Designing an antibody Fv against a DUF3343 protein

The target is a DUF3343 domain-containing protein from an Anaerolineae bacterium. Its site consists of two helical stretches and the loops that follow them, mixing charged side chains with a small nonpolar patch.

Target sequence: MVAYVLFRSPQAAMRAEAVLRREGLAVRLVPAPRHLSAECSTALSFDAPDGLSSRVEASLREAGVPFVGIHLLDDASEAAEK

Starting Fv: VH: DVQLQESGPSLVKPSQTLSLTCSVTGDSISGDQVSWIRKFPGNRLEYMGFVDSGGSTEYNPSLKSRISITRDTSKNQYYLDLNSVTTEDTATYYCANISYTYWGQGTLVTVSA VL: DIVLTQSPATLSVTPGNSVSLSCRASQSVGKLLHWYQQKSHESPRLLIKYASTLLSGIPSRFSGSGSGTDFTLSINSVETEDFGMYFCQQVFSDVLTFGGGTKLEIK

Backbone model:
């Protein structure tokens, strides 16, 4: 299961990346998937085993880093079948 | 849980290279990214640098010309080399995980002729 | 580099009283500031991350507040085990820096 965190600014995404990496989380700065938001250009993607997306949300809130939302997607096999 | 422990010589002569090892045991996810920090006499702490799980490094610019941090993934060990030491490099050296929730006990290194 | 100035340098307190320790940053670090305790012959112990989030296992008499440039670590009803050094650390910039420390000692 892959998760995306969406940001309204590249600066917020870069700050979030630094925070999450310093907590030992493997995240990647990527273009926001077009179907998740027309207004966000930048996202962080990460593999989201059970509970990790909630941990990411808590960490960003604790660090005061604003984000728009977190989206969980099933593995790429479901997305590819469209 | 993660346990970190520093090891290496306690006495190094000026102009030599200070070489330390951080040995990591326990939860490998929490301990596969390591920072080095030192504490000078007088209680000043200095961040030295960091190595990530992929082997990429970041160094404090004040040390960048002299420092090397490396990793041996087969031994779960992390190495600090500090070249051309002077007496001003006398300090207690610590390794810590990236979130600073786990620290080694520290090892005192004295640089003296 | 971002300079963190801790005050006072030494704070003498009778156990049972409350204290506040200050950390001021030379530029805004948002909430990206941590607090550590270090007792003699021990490694640093992370007490508070991101200005105000108490780590698991740290007594609730510890609390942190602040954002931007001004930060406070508060200890309600100091216990004898609390004496030692306290450091702040900013994790905002690529070059992490520490404050000079506050020594908490028995009066």
């Amino acid at each position: 299961m892959v998760a995306y965190v969406l940001f309204r600014s590249p600066q917020a995404a870069m700050r979030a990346e630094a925070v999450l990496r310093r907590e030992g989380l493997a995240v990647r700065l990527v273009p926001a998937p077009r179907h998740l938001s027309a207004e966000c250009s930048t996202a962080l993607s990460f593999d989201a085993p059970d509970g990790l997306s909630s941990r990411v949300e808590a960490s960003l809130r604790e660090a005061g880093v604003p984000f728009v939302g977190i989206h969980l997607l099933d593995d790429a096999s479901e997305a590819a079948e469209k | 849980d993660v346990q970190l422990q520093e090891s290496g010589p306690s006495l190094v002569k000026p102009s030599q290279t200070l070489s330390l090892t951080c040995s990591v045991t326990g939860d490998s996810i929490s301990g596969d990214q390591v920072s080095w920090i030192r504490k000078f006499p007088g209680n000043r702490l200095e961040y030295m640098g960091f190595v990530d799980s992929g082997g990429s490094t970041e160094y404090n610019p004040s040390l960048k010309s002299r420092i090397s941090i490396t990793r041996d993934t087969s031994k779960n060990q992390y190495y600090l080399d500090l070249n051309s030491v002077t007496t001003e490099d006398t300090a207690t050296y610590y390794c810590a995980n990236i979130s600073y929730t786990y620290w080694g006990q520290g090892t005192l290194v004295t640089v003296s002729a | 580099d971002i300079v963190l100035t801790q005050s006072p340098a030494t704070l003498s307190v009778t156990p049972g009283n409350s204290v506040s320790l200050s950390c001021r940053a030379s530029q805004s670090v948002g909430k990206l500031l941590h607090w550590y305790q270090q007792k003699s012959h021990e490694s640093p112990r992370l007490l508070i991350k991101y200005a105000s989030t108490l780590l698991s296992g740290i007594p609730s008499r510890f609390s942190g507040s602040g954002s931007g440039t001004d930060f406070t670590l508060s200890i309600n009803s100091v216990e004898t085990e609390d004496f030692g050094m306290y450091f702040c650390q900013q994790v905002f910039s690529d070059v992490l820096t520490f404050g000079g420390g506050t020594k908490l000692e028995i009066k």

All structures and outcomes here are computed, so a prediction decides each comparison, not an assay. Numbering is sequential along each chain and follows no antibody scheme. Each trial modifies the working design, the best so far.

Trial 1 combines heavy-chain Asp52Ala and light-chain Tyr50Gly. The aspartate forms a salt bridge with target Arg21, while the tyrosine rests against target Val19, Glu23, Glu62 and Ala63 and hydrogen-bonds to Glu23. The predicted outcome is a loss of affinity. No reliable pose emerges. Removing either the charge pair or the ring could be responsible, and the starting design stays.

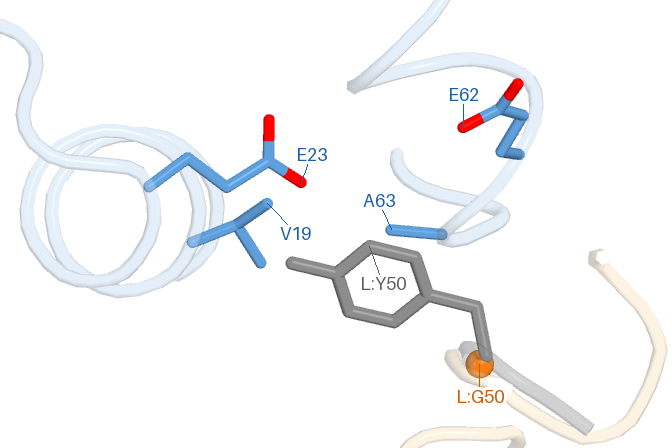
Light-chain Tyr50Gly overlaid on the earlier pose near target Val19, Glu23, Glu62 and Ala63, with the old side chain gray, the new orange and the target blue. Each close-up shows one of several predicted models, with close polar atoms joined by dashes; the text goes by what most predictions agree on, which may be fewer bonds.

Trial 2 makes heavy-chain Gly31Ser, Asp32Asn, Ser56Asp and Ile98Val. Of the old residues, only the isoleucine has a steady contact, with target Arg22. The variant outperforms the working design in predicted binding, and all four replacements carry forward. Val98 lies against target Arg22 and Glu23, Asp56 grazes target Arg21, and the unchanged heavy-chain Glu58 gains a salt bridge to target Arg22. A better fit around the arginines is plausible, though no single replacement can take the credit.

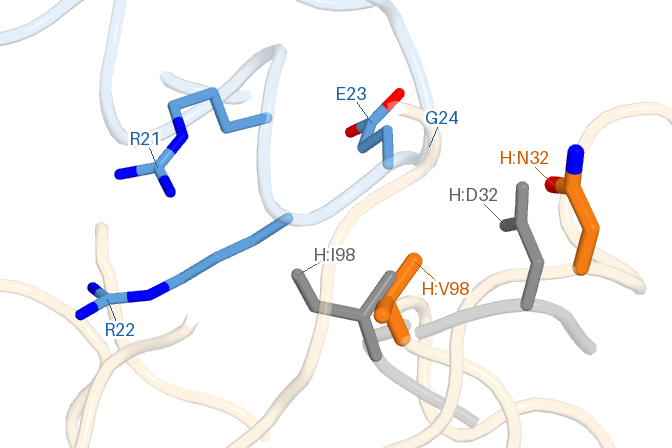
Heavy-chain Ile98Val and Asp32Asn with target Arg21, Arg22, Glu23 and Gly24.

Trial 3 brings heavy-chain Ser30Lys and Asp56Glu with light-chain Leu32Arg and Tyr50Ser. Ser30 has no steady contact, Asp56 grazes target Arg21, Leu32 covers target Arg15, Val19 and Ala63, and Tyr50 spans both helices. This variant is expected to fall far short of the working design, and it cannot be placed confidently. Likely liabilities are the lost ring and a positive charge on a nonpolar patch beside target Arg15.

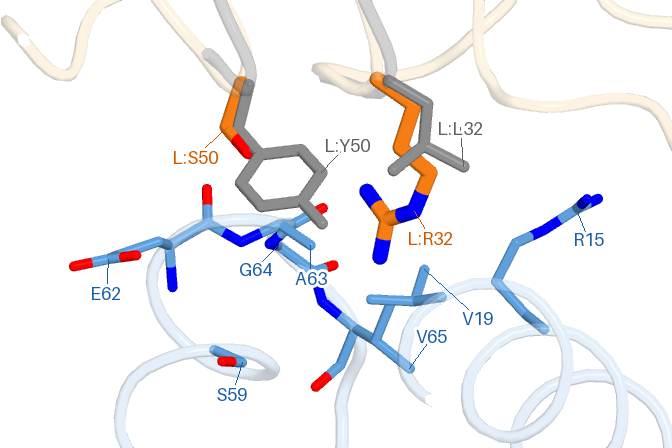
Light-chain Leu32Arg and Tyr50Ser overlaid on the earlier pose near target Arg15, Val19, Glu62 and Ala63.

Trial 4 tests light-chain Leu32Met alone, at the contact with target Arg15, Val19 and Ala63. The mutant is predicted to bind less avidly than the working design and is dropped. Methionine keeps the first two contacts but loses Ala63, and light-chain Tyr50 stops packing against target Glu23. Both side chains are nonpolar, so leucine's branched shape probably matters.

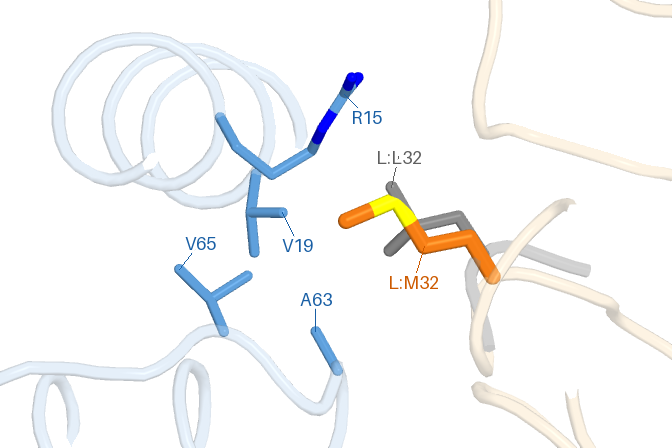
Light-chain Leu32Met with target Arg15, Val19 and Ala63.

Trial 5 joins heavy-chain Phe50Leu and Glu58Leu to light-chain Tyr50His and Ser93Gly. Phe50 leans on target Arg21, Glu58 pairs with target Arg22, Ser93 brushes that same arginine, and Tyr50 bonds to target Glu23. As modelled, the variant binds far less tightly than the working design. Without a dependable pose, I can only suspect the deleted salt bridge and histidine's shorter reach.

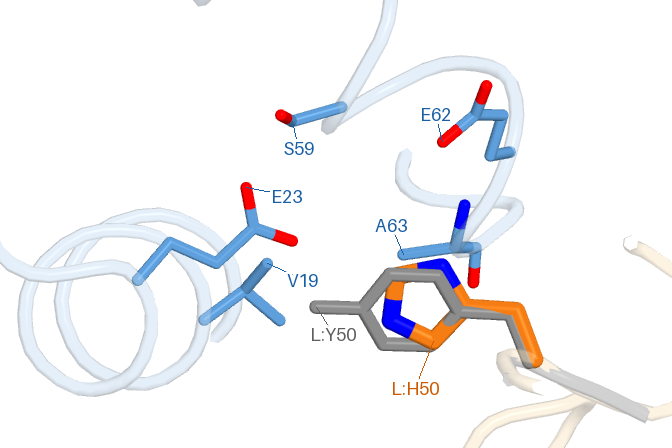
Light-chain Tyr50His overlaid on the earlier pose near target Val19, Glu23 and Glu62.

Trial 6 is light-chain Tyr50Phe by itself. The tyrosine packs across both helices and hydrogen-bonds to target Glu23. Predicted binding deteriorates sharply, and no convincing pose remains. Phenylalanine differs only in lacking the hydroxyl, so an aromatic ring is apparently not enough. The hydroxyl likely anchors the interface by giving the glutamate a partner where water is displaced.

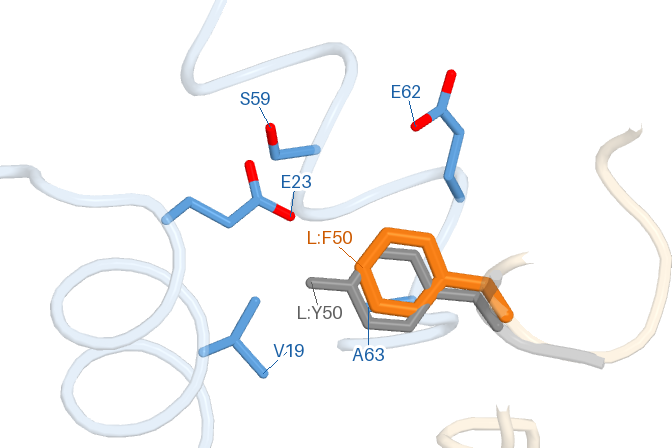
Light-chain Tyr50Phe overlaid on the earlier pose near target Val19, Glu23 and Ala63.

Trial 7 pairs heavy-chain Ser99Gly with light-chain Tyr50Phe. The serine shares a backbone-to-backbone hydrogen bond with target Arg22, and the tyrosine bonds to target Glu23. The prediction is a large loss of affinity, with no settled pose. Tyr50Phe does that alone, so this says little about glycine.

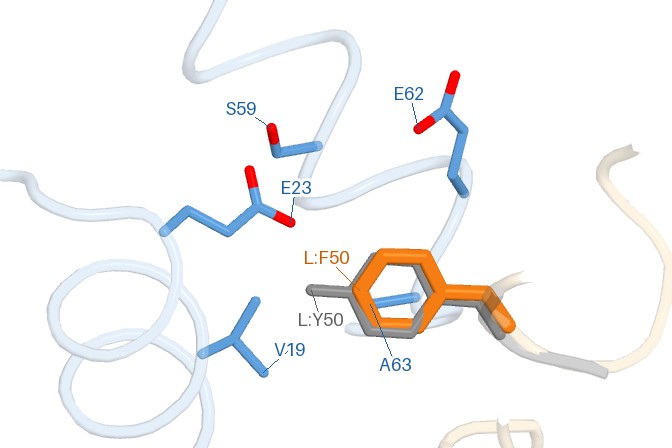
Light-chain Tyr50Phe overlaid on the earlier pose beside target Glu23, Ser59 and Glu62.

Trial 8 makes heavy-chain Ile29Tyr and Phe50Met. The isoleucine has no steady target contact, and the phenylalanine sits against target Arg21. The variant's computed binding outperforms the working design, so both replacements are kept. Tyr29 reaches target Leu25 and Leu52, while Met50 only skims target Arg21 and heavy-chain Val98 loses its packing with target Glu23. The added nonpolar contact may outweigh those losses, but the two replacements are not tested separately.

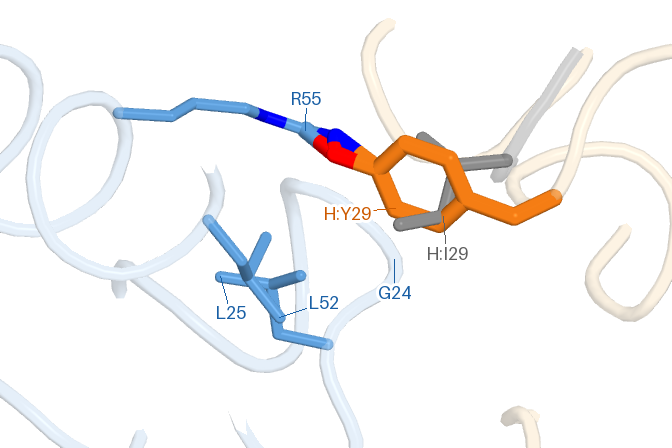
Heavy-chain Ile29Tyr with target Gly24, Leu25, Leu52 and Arg55.

Trial 9 is light-chain Ser93Ala. In the current working design, this serine's backbone hydrogen-bonds to target Arg22. The variant is expected to roughly equal the working design in binding, and serine stays. Alanine makes only glancing contact with the arginine, suggesting that neither the hydroxyl nor that bond contributes much.

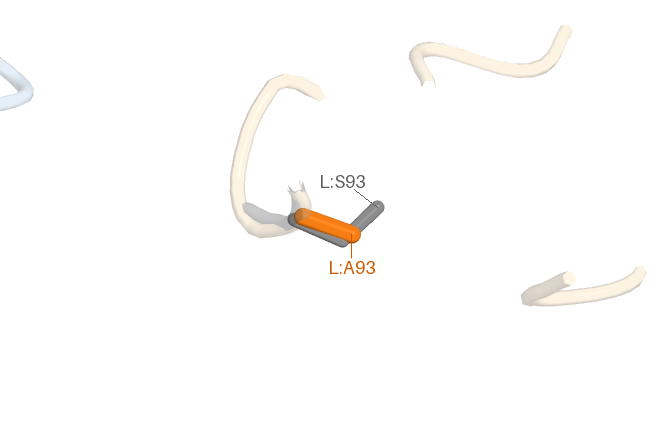
Light-chain Ser93Ala, with no target residue close enough to draw.

Trial 10 combines light-chain Val91Leu and Leu96Phe. Both old residues lightly touch target Arg22, and the valine also brushes target Arg15. The mutant is predicted to bind far less avidly than the working design, and its placement is uncertain. Both replacements add bulk, which may crowd the space that target Arg22 occupies.

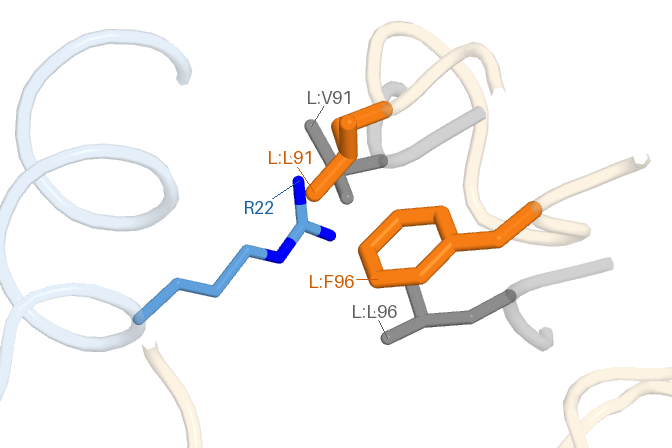
Light-chain Val91Leu and Leu96Phe with target Arg22.

Trial 11 tests light-chain Lys31Arg, where the lysine just reaches target Glu62, Ala63 and Gly64. The variant is modelled as binding more tightly and becomes the working design. Arg31 hydrogen-bonds to the backbone of target Glu62 and settles against target Ala63. Since the charge is unchanged, the gain probably comes from arginine's longer reach and its flat group of hydrogen-bond donors.

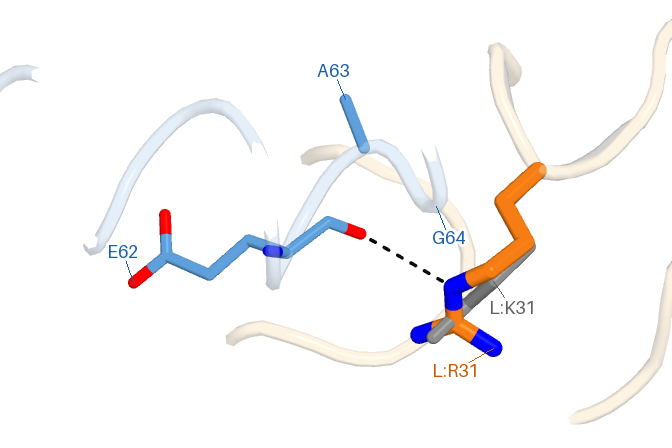
Light-chain Lys31Arg with target Glu62, Ala63 and Gly64.

Trial 12 pairs heavy-chain Ser99Asp with light-chain Tyr50Phe, changing the residues that hydrogen-bond to target Arg22 and Glu23, respectively. Computed binding deteriorates greatly against the working design, with no trustworthy pose. The missing tyrosine hydroxyl could again account for this, leaving the aspartate's effect unknown.

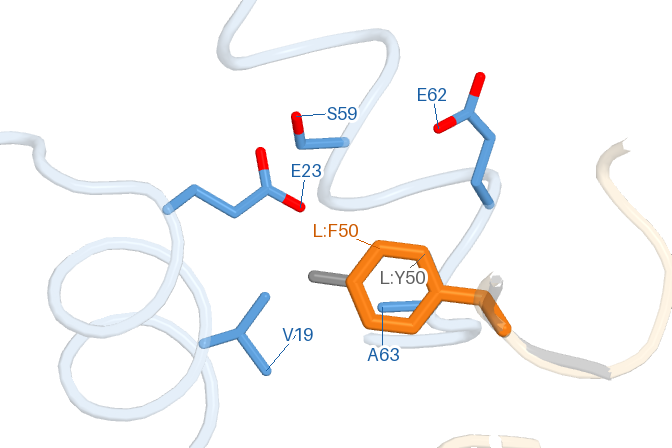
Light-chain Tyr50Phe overlaid on the earlier pose among target Val19, Glu23, Glu62 and Ala63.

Trial 13 makes heavy-chain Ser99Thr and light-chain Leu32Phe. The serine holds the backbone of target Arg22, and the leucine covers target Arg15, Val19 and Ala63. The predicted outcome is a large drop in affinity, and no clear binding mode emerges. A ring may be too big for the leucine's patch, or threonine's branch may disturb the backbone bond.

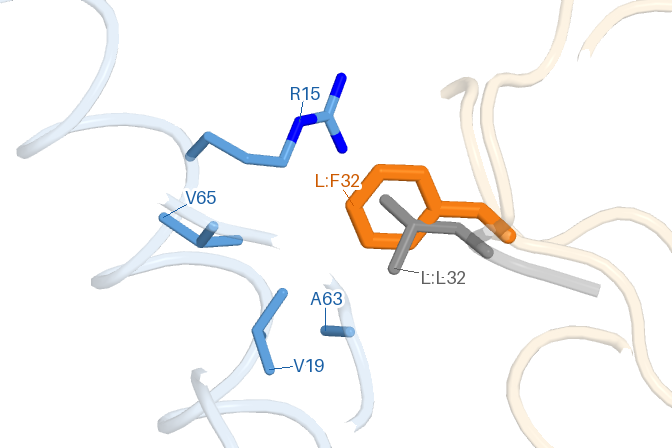
Light-chain Leu32Phe with target Arg15, Val19 and Ala63.

Trial 14 combines heavy-chain Ser99Asn with light-chain Phe92Gln, Ser93Leu and Asp94Ser. Phe92 packs against target Arg15 and makes a backbone hydrogen bond to it. Target Arg22 has a backbone bond from Ser99, a light touch from Ser93 and a salt bridge from Asp94. In predicted binding, the variant greatly underperforms the working design. Asn99 skims target Arg22 and Glu23, Gln92 and Ser94 merely brush target Arg22, and Leu93 meets target Ala18. Losing several polar interactions with the two arginines probably costs more than the new packing returns.

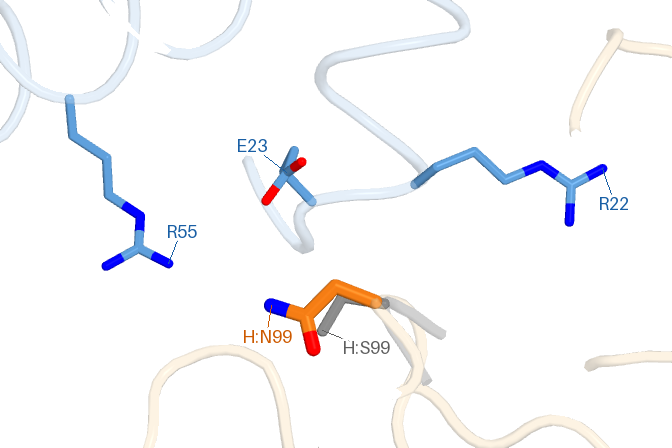
Heavy-chain Ser99Asn with target Arg22, Glu23 and Arg55.

Trial 15 brings heavy-chain Gln33Asn with light-chain Gly30Asp, Val91Leu and Ser93Thr. Gln33 rests on target Gly24, Gly30 has no steady contact, Val91 grazes target Arg15 and Arg22, and Ser93 grazes the latter. The variant is expected to fall short of the working design in binding. Asn33 only skims target Arg21 and Gly24, and Asp30 brushes target Arg15. Leu91 packs against target Arg22, which Thr93 touches lightly. Shortening the glutamine may be the cost, though the contacts do not settle it.

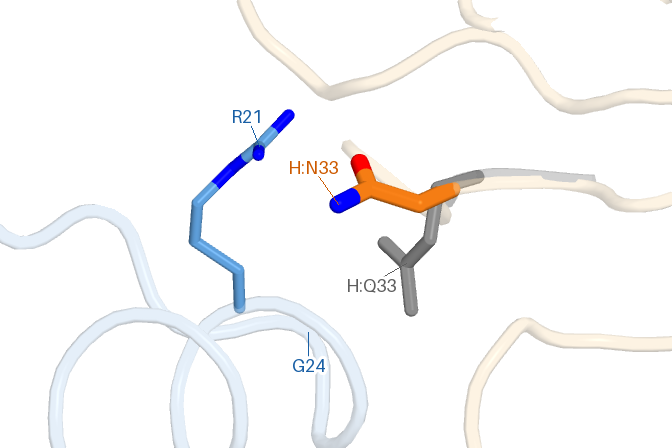
Heavy-chain Gln33Asn with target Arg21 and Gly24.

Trial 16 is light-chain Tyr50Pro, at the contact with target Val19, Glu23, Glu62 and Ala63. The mutant is predicted to bind far less avidly than the working design and has no reliable pose. Proline supplies neither the aromatic surface nor the hydroxyl, and it may also distort the loop.

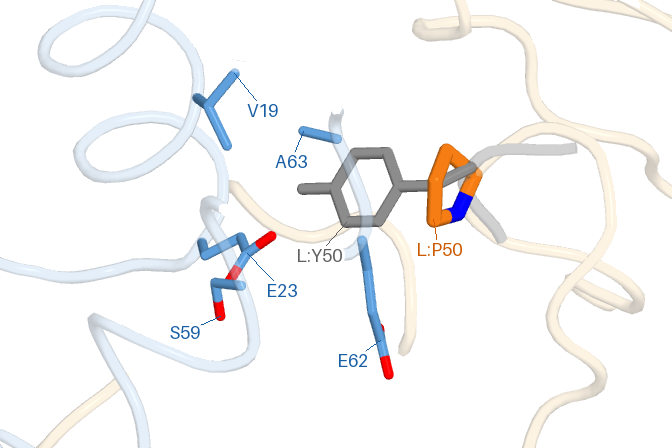
Light-chain Tyr50Pro with target Val19, Glu23, Glu62 and Ala63.

Trial 17 tests light-chain Asp94Ser, where the aspartate forms a salt bridge with target Arg22. As modelled, the variant binds about as tightly as the working design, which is retained. Serine hardly reaches the arginine, so this bridge appears dispensable, perhaps because heavy-chain Glu58 also pairs with that charge. This replacement alone is therefore unlikely to explain trial 14.

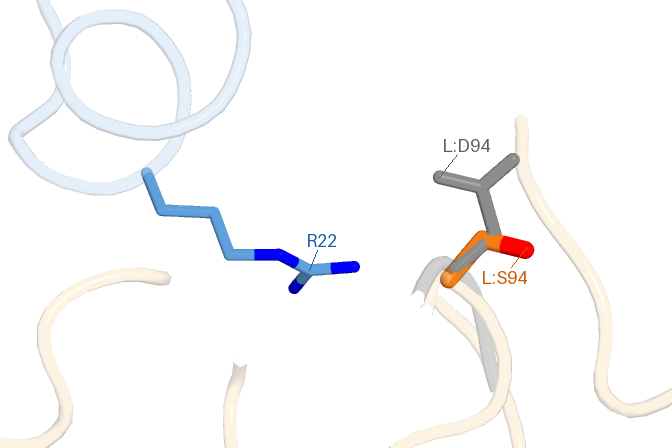
Light-chain Asp94Ser with target Arg22.

The best design overall is the one from trial 11. It carries heavy-chain Ile29Tyr, Gly31Ser, Asp32Asn, Phe50Met, Ser56Asp and Ile98Val, plus light-chain Lys31Arg. Its predicted binding is far better than the starting design's, and confidence in its modelled interface is moderate.

Final Fv: VH: DVQLQESGPSLVKPSQTLSLTCSVTGDSYSSNQVSWIRKFPGNRLEYMGMVDSGGDTEYNPSLKSRISITRDTSKNQYYLDLNSVTTEDTATYYCANVSYTYWGQGTLVTVSA VL: DIVLTQSPATLSVTPGNSVSLSCRASQSVGRLLHWYQQKSHESPRLLIKYASTLLSGIPSRFSGSGSGTDFTLSINSVETEDFGMYFCQQVFSDVLTFGGGTKLEIK

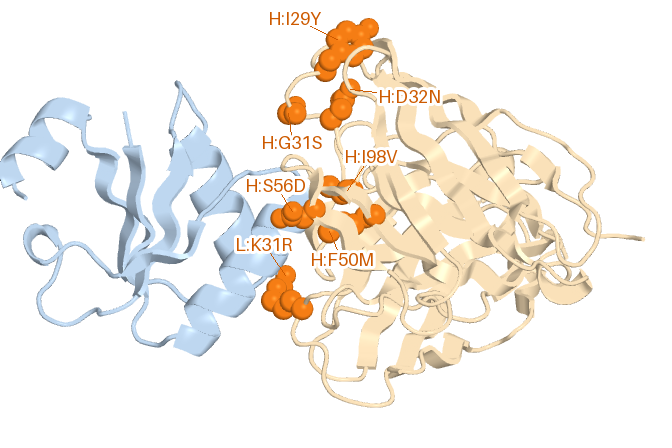
The whole final complex, with the target pale blue, the binder pale orange and side chains that differ from the start as orange spheres.

Above all, the predictions favor tyrosine at light-chain 50, with its ring across target Val19, Glu62 and Ala63 and its hydroxyl at target Glu23. Nearby, they prefer leucine to methionine at light-chain 32, on the nonpolar patch, and arginine to lysine at light-chain 31, by the backbone of target Glu62. Light-chain Lys49 and Thr53 also contact that glutamate but are untested.

Around the target's arginines, the favored design combines acids with backbone hydrogen bonds. Heavy-chain Asp52 pairs with target Arg21, and heavy-chain Glu58 with target Arg21 and Arg22. Heavy-chain Ser99 and light-chain Phe92 make backbone bonds to target Arg22 and Arg15, respectively. Modest aliphatic side chains at heavy-chain 98 and light-chain 96 flank target Arg22, and heavy-chain Gln33 covers target Gly24. Support for these choices comes only from grouped replacements, as it does for heavy-chain Tyr29, whose leucine contacts are not among those of the final model.

The predictions tolerate light-chain Ser93Ala or Asp94Ser individually. They argue against replacing light-chain Tyr50, even with phenylalanine, against enlarging light-chain 91 and 96 together, and against removing several polar contacts to the target's arginines at once.